The target is a MarR-family transcriptional regulator from Bacteroidota, and the binder is an antibody Fv made of a VH and a VL chain.

Target sequence: MNFEKNIGRYIGRLNYLGLKRMNELLTEAGANITADQFRLLTHLWKQDGIPQNQLALHLGRDRAGVTRMVDILENQHIITRIADTNDRRINLIYLTKTGKELETKAAECAQKYLNEMMEDFSEDEKIQFSSLLQRAVTSLKKQR

Starting design, the first reference, with each chain numbered sequentially as shown: VH: QVQLQESGPGLVKPSETLSLTCTVSGSSLLFYEWHWVRQPPGKGLEGLGVIDFIGIKRYNSALMSRVTISKDNSKSQVSLKMSSLTAADTAVYYCARKEVDSGMDVWGQGTTVTVSS VL: DIQMTQSPSSLSASLGDRVTISCSASQGNSHNLNWYQQKPDGTVKLLIYYASDLESGVPSRFSGSGSGTDYTLTISSLQPEDIATYYCQQYNYYRITFGGGTKLEIK

Predicted structure:
Amino acid sequence: MNFEKNIGRYIGRLNYLGLKRMNELLTEAGANITADQFRLLTHLWKQDGIPQNQLALHLGRDRAGVTRMVDILENQHIITRIADTNDRRINLIYLTKTGKELETKAAECAQKYLNEMMEDFSEDEKIQFSSLLQRAVTSLKKQR
Amino acid sequence: QVQLQESGPGLVKPSETLSLTCTVSGSSLLFYEWHWVRQPPGKGLEGLGVIDFIGIKRYNSALMSRVTISKDNSKSQVSLKMSSLTAADTAVYYCARKEVDSGMDVWGQGTTVTVSS
Amino acid sequence: DIQMTQSPSSLSASLGDRVTISCSASQGNSHNLNWYQQKPDGTVKLLIYYASDLESGVPSRFSGSGSGTDYTLTISSLQPEDIATYYCQQYNYYRITFGGGTKLEIK
């Protein structure tokens, strides 16, 4: 067993370096969002009008942390909160026009980051890497 | 609400190249895999290939020398090209969206392609 | 390289019957096995993903089970709108492989 090359260390390091690089690319592009805020917005670009509590579940984050990110994004006019007509206690989160338009720029940053990460990979290695990651994630979901 | 619509020629000649376009409405191309699937007359479904968000592509091994899949995010379009057509390529061609944590949850209506002289 | 064997190839049953359709993979240990319904007009819908997870909007009379190489789709009480061809499908390494299909008709 080689503790210096533990796969868990590399997974943690890859996540840290990836977030750092995405922050740099988003800043360089003038997107005015963080990598964490980008992750939140990916759910809205997929499906607009998500209940705020459901958004917390998708992100695997506590409600207070999600509320702070939502507050920041709303102040930047990227999203808006609308009370659900059927249950006033529920806030639905919608993209503004600015938030919808941001997707292309943010996606270009994500593509650039991923291209840099896999620059020295062959096409077969990209497929293997992605497929093994998906299988590992699926295995962890199966323990539920 | 989400719709996928295949379009292209209904009739093509042998040895020519098939070009099909899948136009996506109500959904972004981001975060999904986009598959092409065909069904020859009276036969089952056959996967042709895929392209995902970051541009990873994979094709049916029997067809990989003839098939190319691409996407255009600005037009919300996914494209299929298949060269060196024969009568065996006559089929209904579908595009389908696959979510990472699910199956192919949205399908187009399909477009019929006939390869004949 | 994975082959999917689906049985029966066709099936006739009465309204209200419990129907089972089997799917076997040449290689397994991936629970990324899905079930689809193709109506006579050609429209295709996802029913079951990850072997047993019911897709949103699919009636609860549909269920899936199995692991490894052997999987089953069950319709607990057959309804008229269930006339269709059913396909299992495995996903592995960015490739999809379908079973041969099961055509379901009502007696």

The structures, and every gain, loss or neutral effect described here, are computational estimates rather than measurements.

The first variant carries VH I56->V + VL Y93->P. I56, in CDR-H2, packs against the target's K126 and I127, while Y93, in CDR-L3, rests on Q128 and S131. The modelled interface deteriorates, so the starting design remains the reference. V56 keeps both of its neighbors, but P93 holds only S131. The whole pose also shifts: VL Y94 loses its contacts with S130, and VL H31 no longer packs on T138. Proline's rigidity may disturb the CDR-L3 loop, although the pair of swaps cannot be separated here.

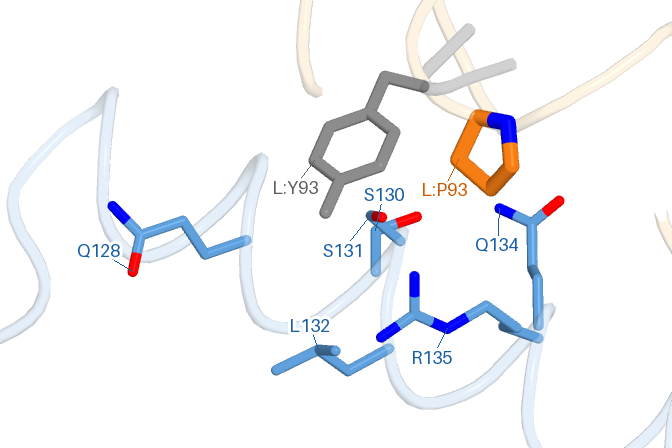
Close-up of VL Y93->P, with the old side chain in gray, the new one in orange and target residues including Q128, S130 and S131 in blue. Throughout, dashed lines are the polar contacts of just the one model drawn; the text counts only contacts that most of the models share.

Next comes VH S28->T + L30->V, both in CDR-H1. In the reference, S28 hydrogen-bonds to the target's E103, and L30 packs on E103 and A107. Predicted binding stays about the same, and the reference does not change. T28 still packs on E103 but without the hydrogen bond, and V30 retains only A107. Both swaps preserve the general character of the side chain, one small and polar, the other aliphatic, which may be why so little changes.

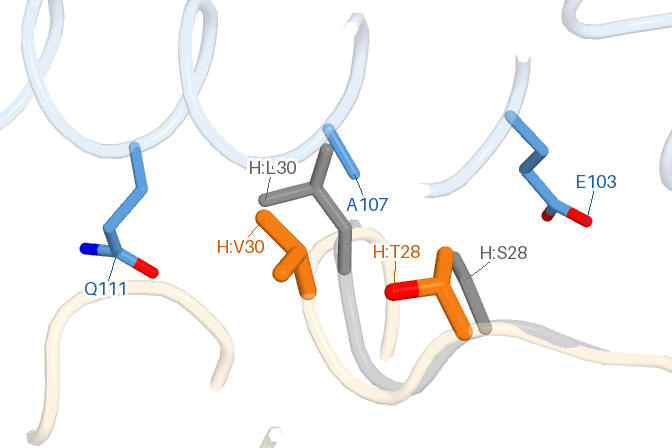
Close-up of VH S28->T + L30->V, with the old binder laid onto the new pose, near target residues E103, A107 and Q111.

The following variant is VH F31->M + E99->D. F31, in CDR-H1, packs on T42 and W45 of the target; E99, in CDR-H3, forms a salt bridge with K46. This pair is predicted to boost binding, and it becomes the new reference. M31 now touches F38, T42, W45, E103 and A107, while D99 keeps the salt bridge and also packs on K46. VL H31 loses its packing on T138. A flexible, nonpolar methionine may settle well among these residues, and aspartate preserves the charge that K46 attracts, but the two contributions are not isolated.

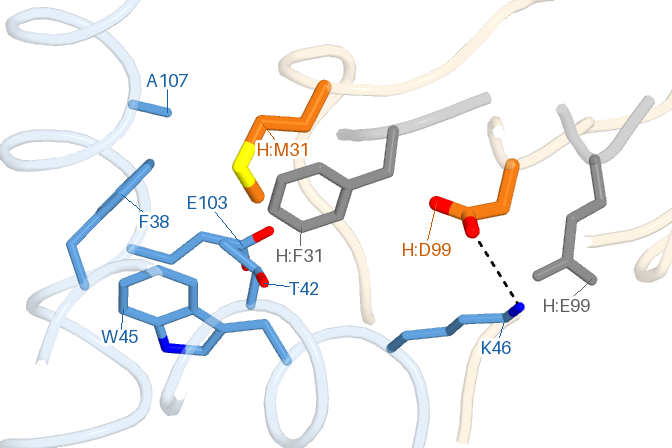
Close-up of VH F31->M + E99->D, near target residues F38, T42, W45, K46, E103 and A107.

VH S28->H + F53->I is built on that reference. S28 now only grazes E103 and T104, while F53, in CDR-H2, packs on A110, Q111 and L114. The computed result is essentially neutral, so neither swap is carried forward. H28 packs on E103 and T104 and hydrogen-bonds to T104. I53 gives up A110 but keeps Q111 and L114, and its backbone hydrogen-bonds to Q111. The new contacts at one position may offset the smaller side chain at the other.

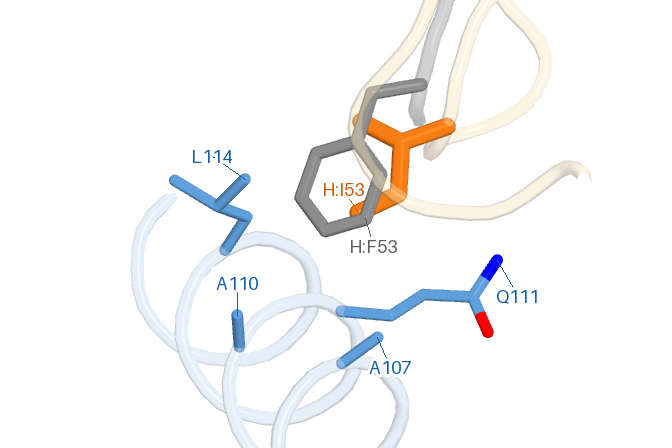
Close-up of VH F53->I, near target residues A107, A110, Q111 and L114.

Now consider VH I54->N + VL D53->N. I54, in CDR-H2, packs on the target's L114 and M118; D53, in CDR-L2, sits near R144 without a firm contact. The variant is predicted to diminish binding, and the reference stands. N54 still lies against L114 and M118, while N53 has no steady partner on the target. A polar amide is a poorer match than isoleucine for two hydrophobic side chains, which is a plausible reason, though removing the negative charge of D53 could also matter.

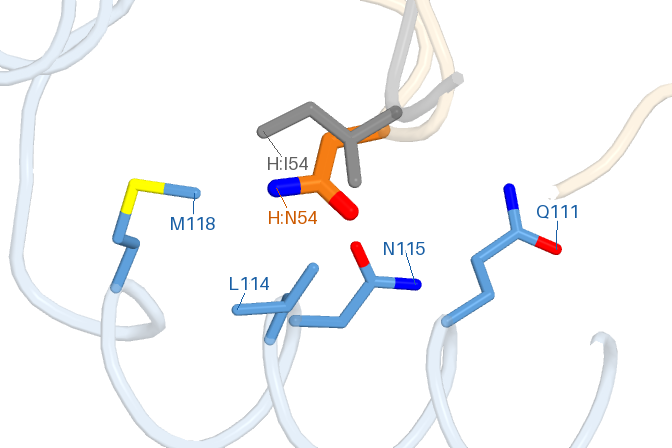
Close-up of VH I54->N, near target residues Q111, L114, N115 and M118.

VH D105->E is a single swap in CDR-H3, at a residue that makes only slight contact with the target's K46. The prediction barely moves, and D105 stays in the reference. E105 has no steady contact with the target, and VH M31 loses its packing on T42. Since the charge is unchanged and the position contributes little contact to begin with, a neutral result is unsurprising.

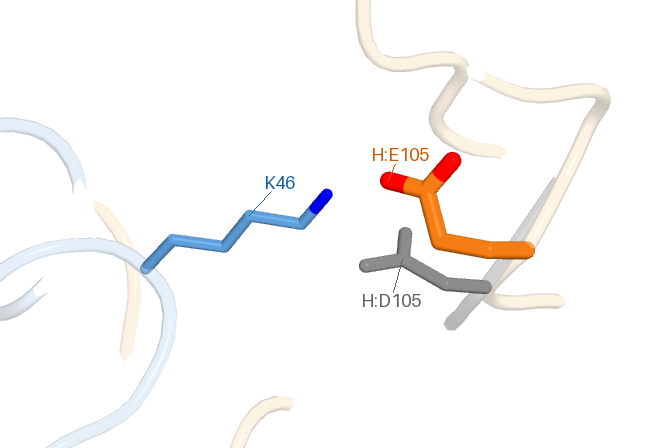
Close-up of VH D105->E, near target residue K46.

The next variant joins the two chains again: VH Y32->D + VL Y91->H. Y32, in CDR-H1, lies lightly against W45 and K46, and Y91, in CDR-L3, hydrogen-bonds to the target's Q134. The modelled interface deteriorates, and both tyrosines are retained. D32 still brushes K46 but not W45, and H91 makes no steady contact. Elsewhere, VH F53 loses Q111 and VH D99 no longer packs on K46, while VL Y94 gains packing on I127. Losing an aromatic ring beside W45 and a hydrogen bond to Q134 could each contribute; the pair does not say which weighs more.

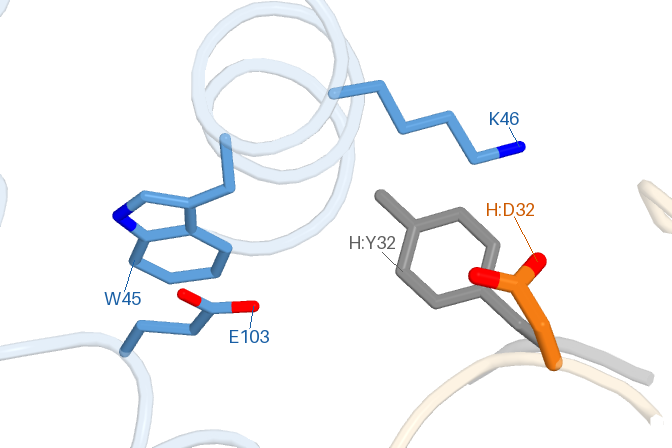
Close-up of VH Y32->D, near target residues W45, K46 and E103.

VL N32->L changes a CDR-L1 residue that has no steady contact with the target. The modelled interface improves, and L32 enters the reference. Yet the leucine only skims T138, and VL Y94 loses its hydrogen bond to S130. These contacts do not explain the gain.

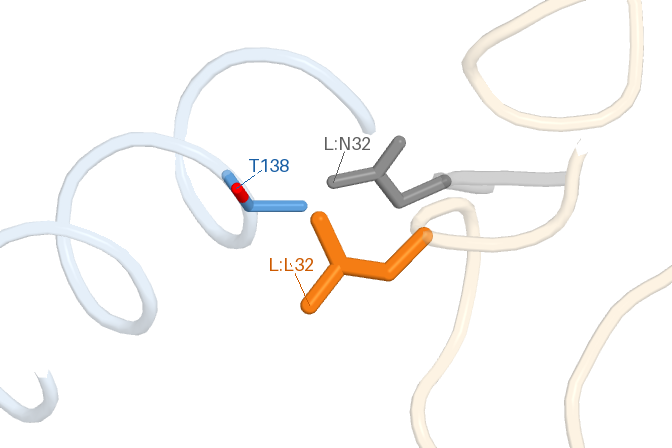
Close-up of VL N32->L, near target residue T138.

With that leucine in place, the next variant is VH M31->F + VL H31->K. M31 packs on F38, T42 and A107, and VL H31, in CDR-L1, lightly touches T138 and K142. This combination is predicted to diminish binding, so the reference keeps M31 and H31. F31 packs on F38, W45 and A107; K31 packs on K142, and VL Y94 regains its hydrogen bond to S130. Placing a lysine against the target's K142 brings two positive charges together, a likely but unisolated cause.

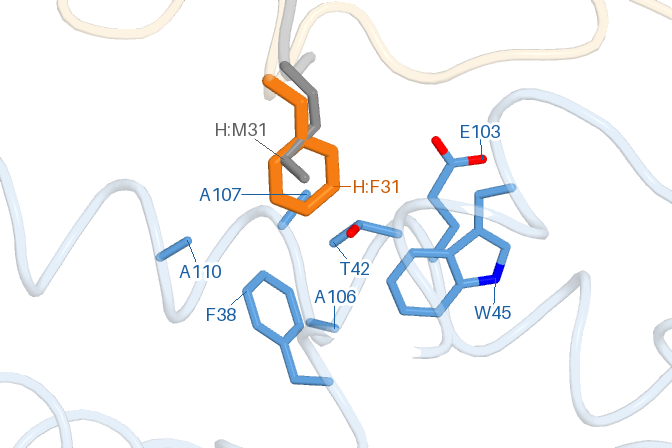
Close-up of VH M31->F, near target residues F38, T42, W45, E103, A106, A107 and A110.

Attention turns to CDR-L2 with VL Y50->T + S52->D. Y50 packs on and hydrogen-bonds to the target's K141, while S52 lies close to R144 without a firm contact. The variant is predicted to boost binding and becomes the reference. T50 packs on T138 and hydrogen-bonds to K142, partly through its backbone. D52 forms a salt bridge with K142, and the neighboring D53 moves its own salt bridge from R144 to K142. VL Y93 also gains packing on Q128. Adding negative charge beside a basic patch is the simplest explanation, though T50 may share in the effect.

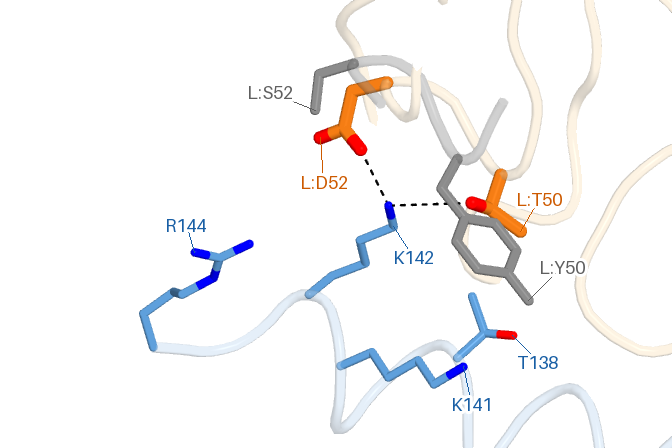
Close-up of VL Y50->T + S52->D, near target residues T138, K141, K142 and R144.

VL S30->H is another CDR-L1 swap, at a residue that packs on the target's R135. Predicted binding is about level with the reference, which keeps S30. H30 packs on the same arginine and gains no additional partner, in keeping with the flat result.

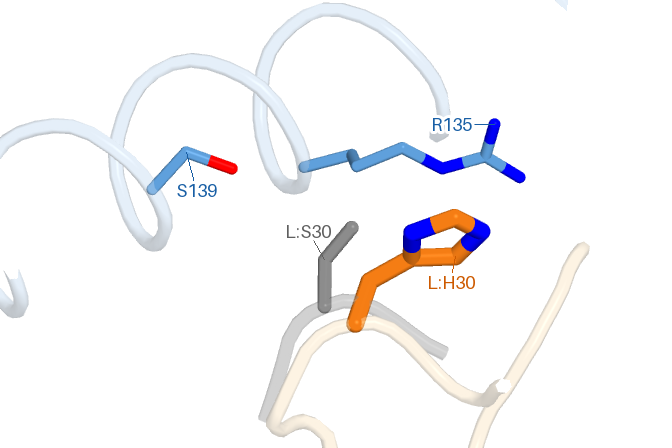
Close-up of VL S30->H, near target residues R135 and S139.

VL Y93->D returns to CDR-L3. In the current reference, Y93 packs on I127, Q128 and S131 and hydrogen-bonds to R135. Again there is no clear predicted change, and Y93 remains. D93 retains only a hydrogen bond to S131. Such a loss of contact might be expected to cost something; aspartate's negative charge near R135 may compensate, but the contacts alone do not settle it.

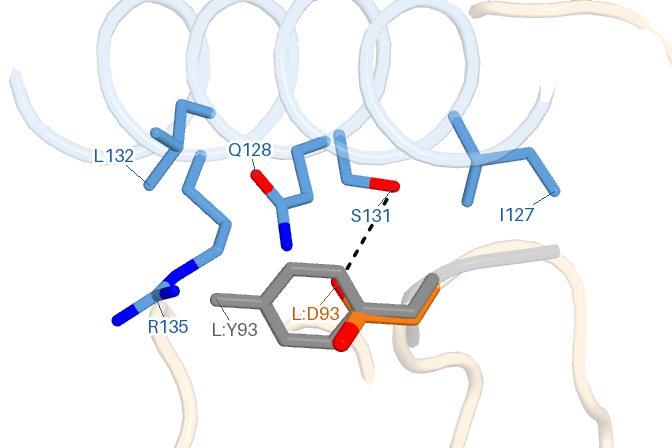
Close-up of VL Y93->D, near target residues I127, Q128, S131, L132 and R135.

The next pair is VH L30->Y + M31->F, side by side in CDR-H1. L30 packs on T104 and A107, and M31 on F38, T42, W45, E103 and A107. The modelled interface improves, and the pair becomes the reference. Y30 adds E103 to the contacts that L30 had, while F31 keeps all of M31's partners except T42. The larger tyrosine may cover more of the target's helical surface. Phenylalanine at position 31 now appears in a favorable pair as well as an unfavorable one, so its effect seems to depend on context.

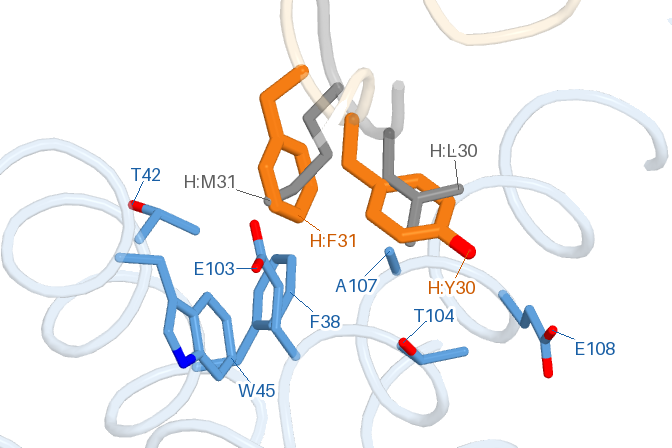
Close-up of VH L30->Y + M31->F, near target residues F38, T42, W45, E103, T104, A107 and E108.

VH Y30->R + F31->I alters the same two positions. Y30 packs on E103, T104 and A107; F31 packs on F38, W45, E103 and A107. The modelled interface deteriorates sharply, and the reference is unchanged. R30 forms a salt bridge with E108 and packs on it and A107, but I31 reaches only A107. VH S28 loses its hydrogen bond to E103, and VH F53 loses A107, although D99 gains packing on K46. The new salt bridge apparently does not make up for losing two aromatic side chains.

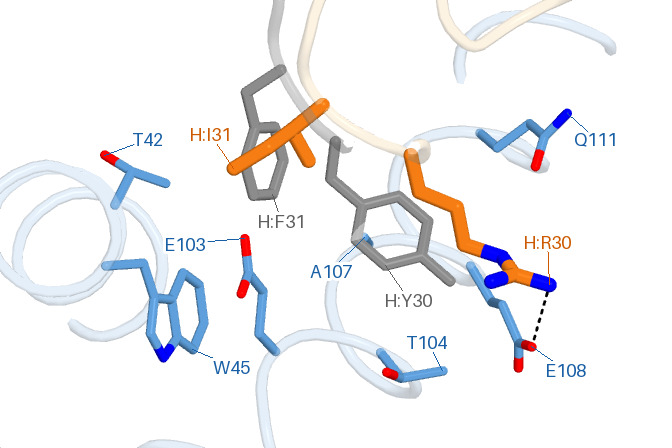
Close-up of VH Y30->R + F31->I, near target residues T42, W45, E103, T104, A107, E108 and Q111.

The best design overall is therefore the one that introduced VH Y30 and F31. It differs from the start by VH L30->Y + E99->D and VL N32->L + Y50->T + S52->D, since VH position 31 has returned to phenylalanine. It is predicted to bind far better than the starting design, with a confidently modelled interface.

Final design: VH: QVQLQESGPGLVKPSETLSLTCTVSGSSLYFYEWHWVRQPPGKGLEGLGVIDFIGIKRYNSALMSRVTISKDNSKSQVSLKMSSLTAADTAVYYCARKDVDSGMDVWGQGTTVTVSS VL: DIQMTQSPSSLSASLGDRVTISCSASQGNSHLLNWYQQKPDGTVKLLIYTADDLESGVPSRFSGSGSGTDYTLTISSLQPEDIATYYCQQYNYYRITFGGGTKLEIK

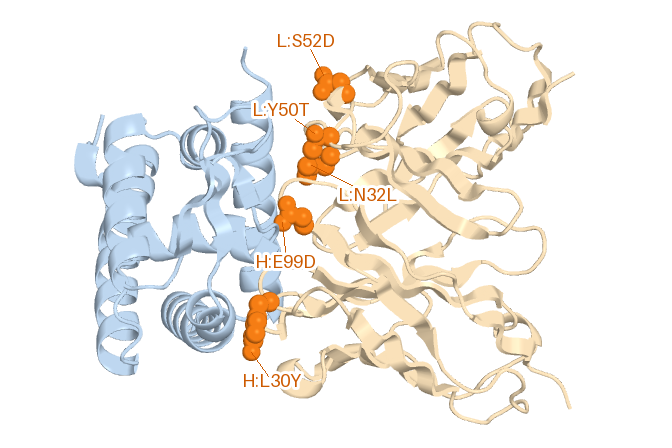
The whole final complex, with the target in pale blue, the binder in pale orange and the side chains that differ from the start as orange spheres.

For this target, the predictions favor a VH that supplies nonpolar and aromatic side chains and a VL that supplies negative charge. At VH 30 and 31, large nonpolar or aromatic residues suit the surface around F38, W45, E103 and A107; arginine with isoleucine there fares much worse. VH 54 appears to want a hydrophobic side chain against L114, while VH 53 tolerates either phenylalanine or isoleucine. An acid at VH 99 pairs with K46, and D101 forms a salt bridge with K141 in the final model, though it was never varied. In VL, acids at 52 and 53 face K142 and R144, so added positive charge nearby, as with lysine at VL 31, looks unwise. VH Y32 and VL Y91 seem worth keeping, but they were changed only together. VL 93 accepts aspartate without a clear penalty, whereas proline appeared in a weaker pair. Leucine at VL 32 is favored for reasons the contacts leave open.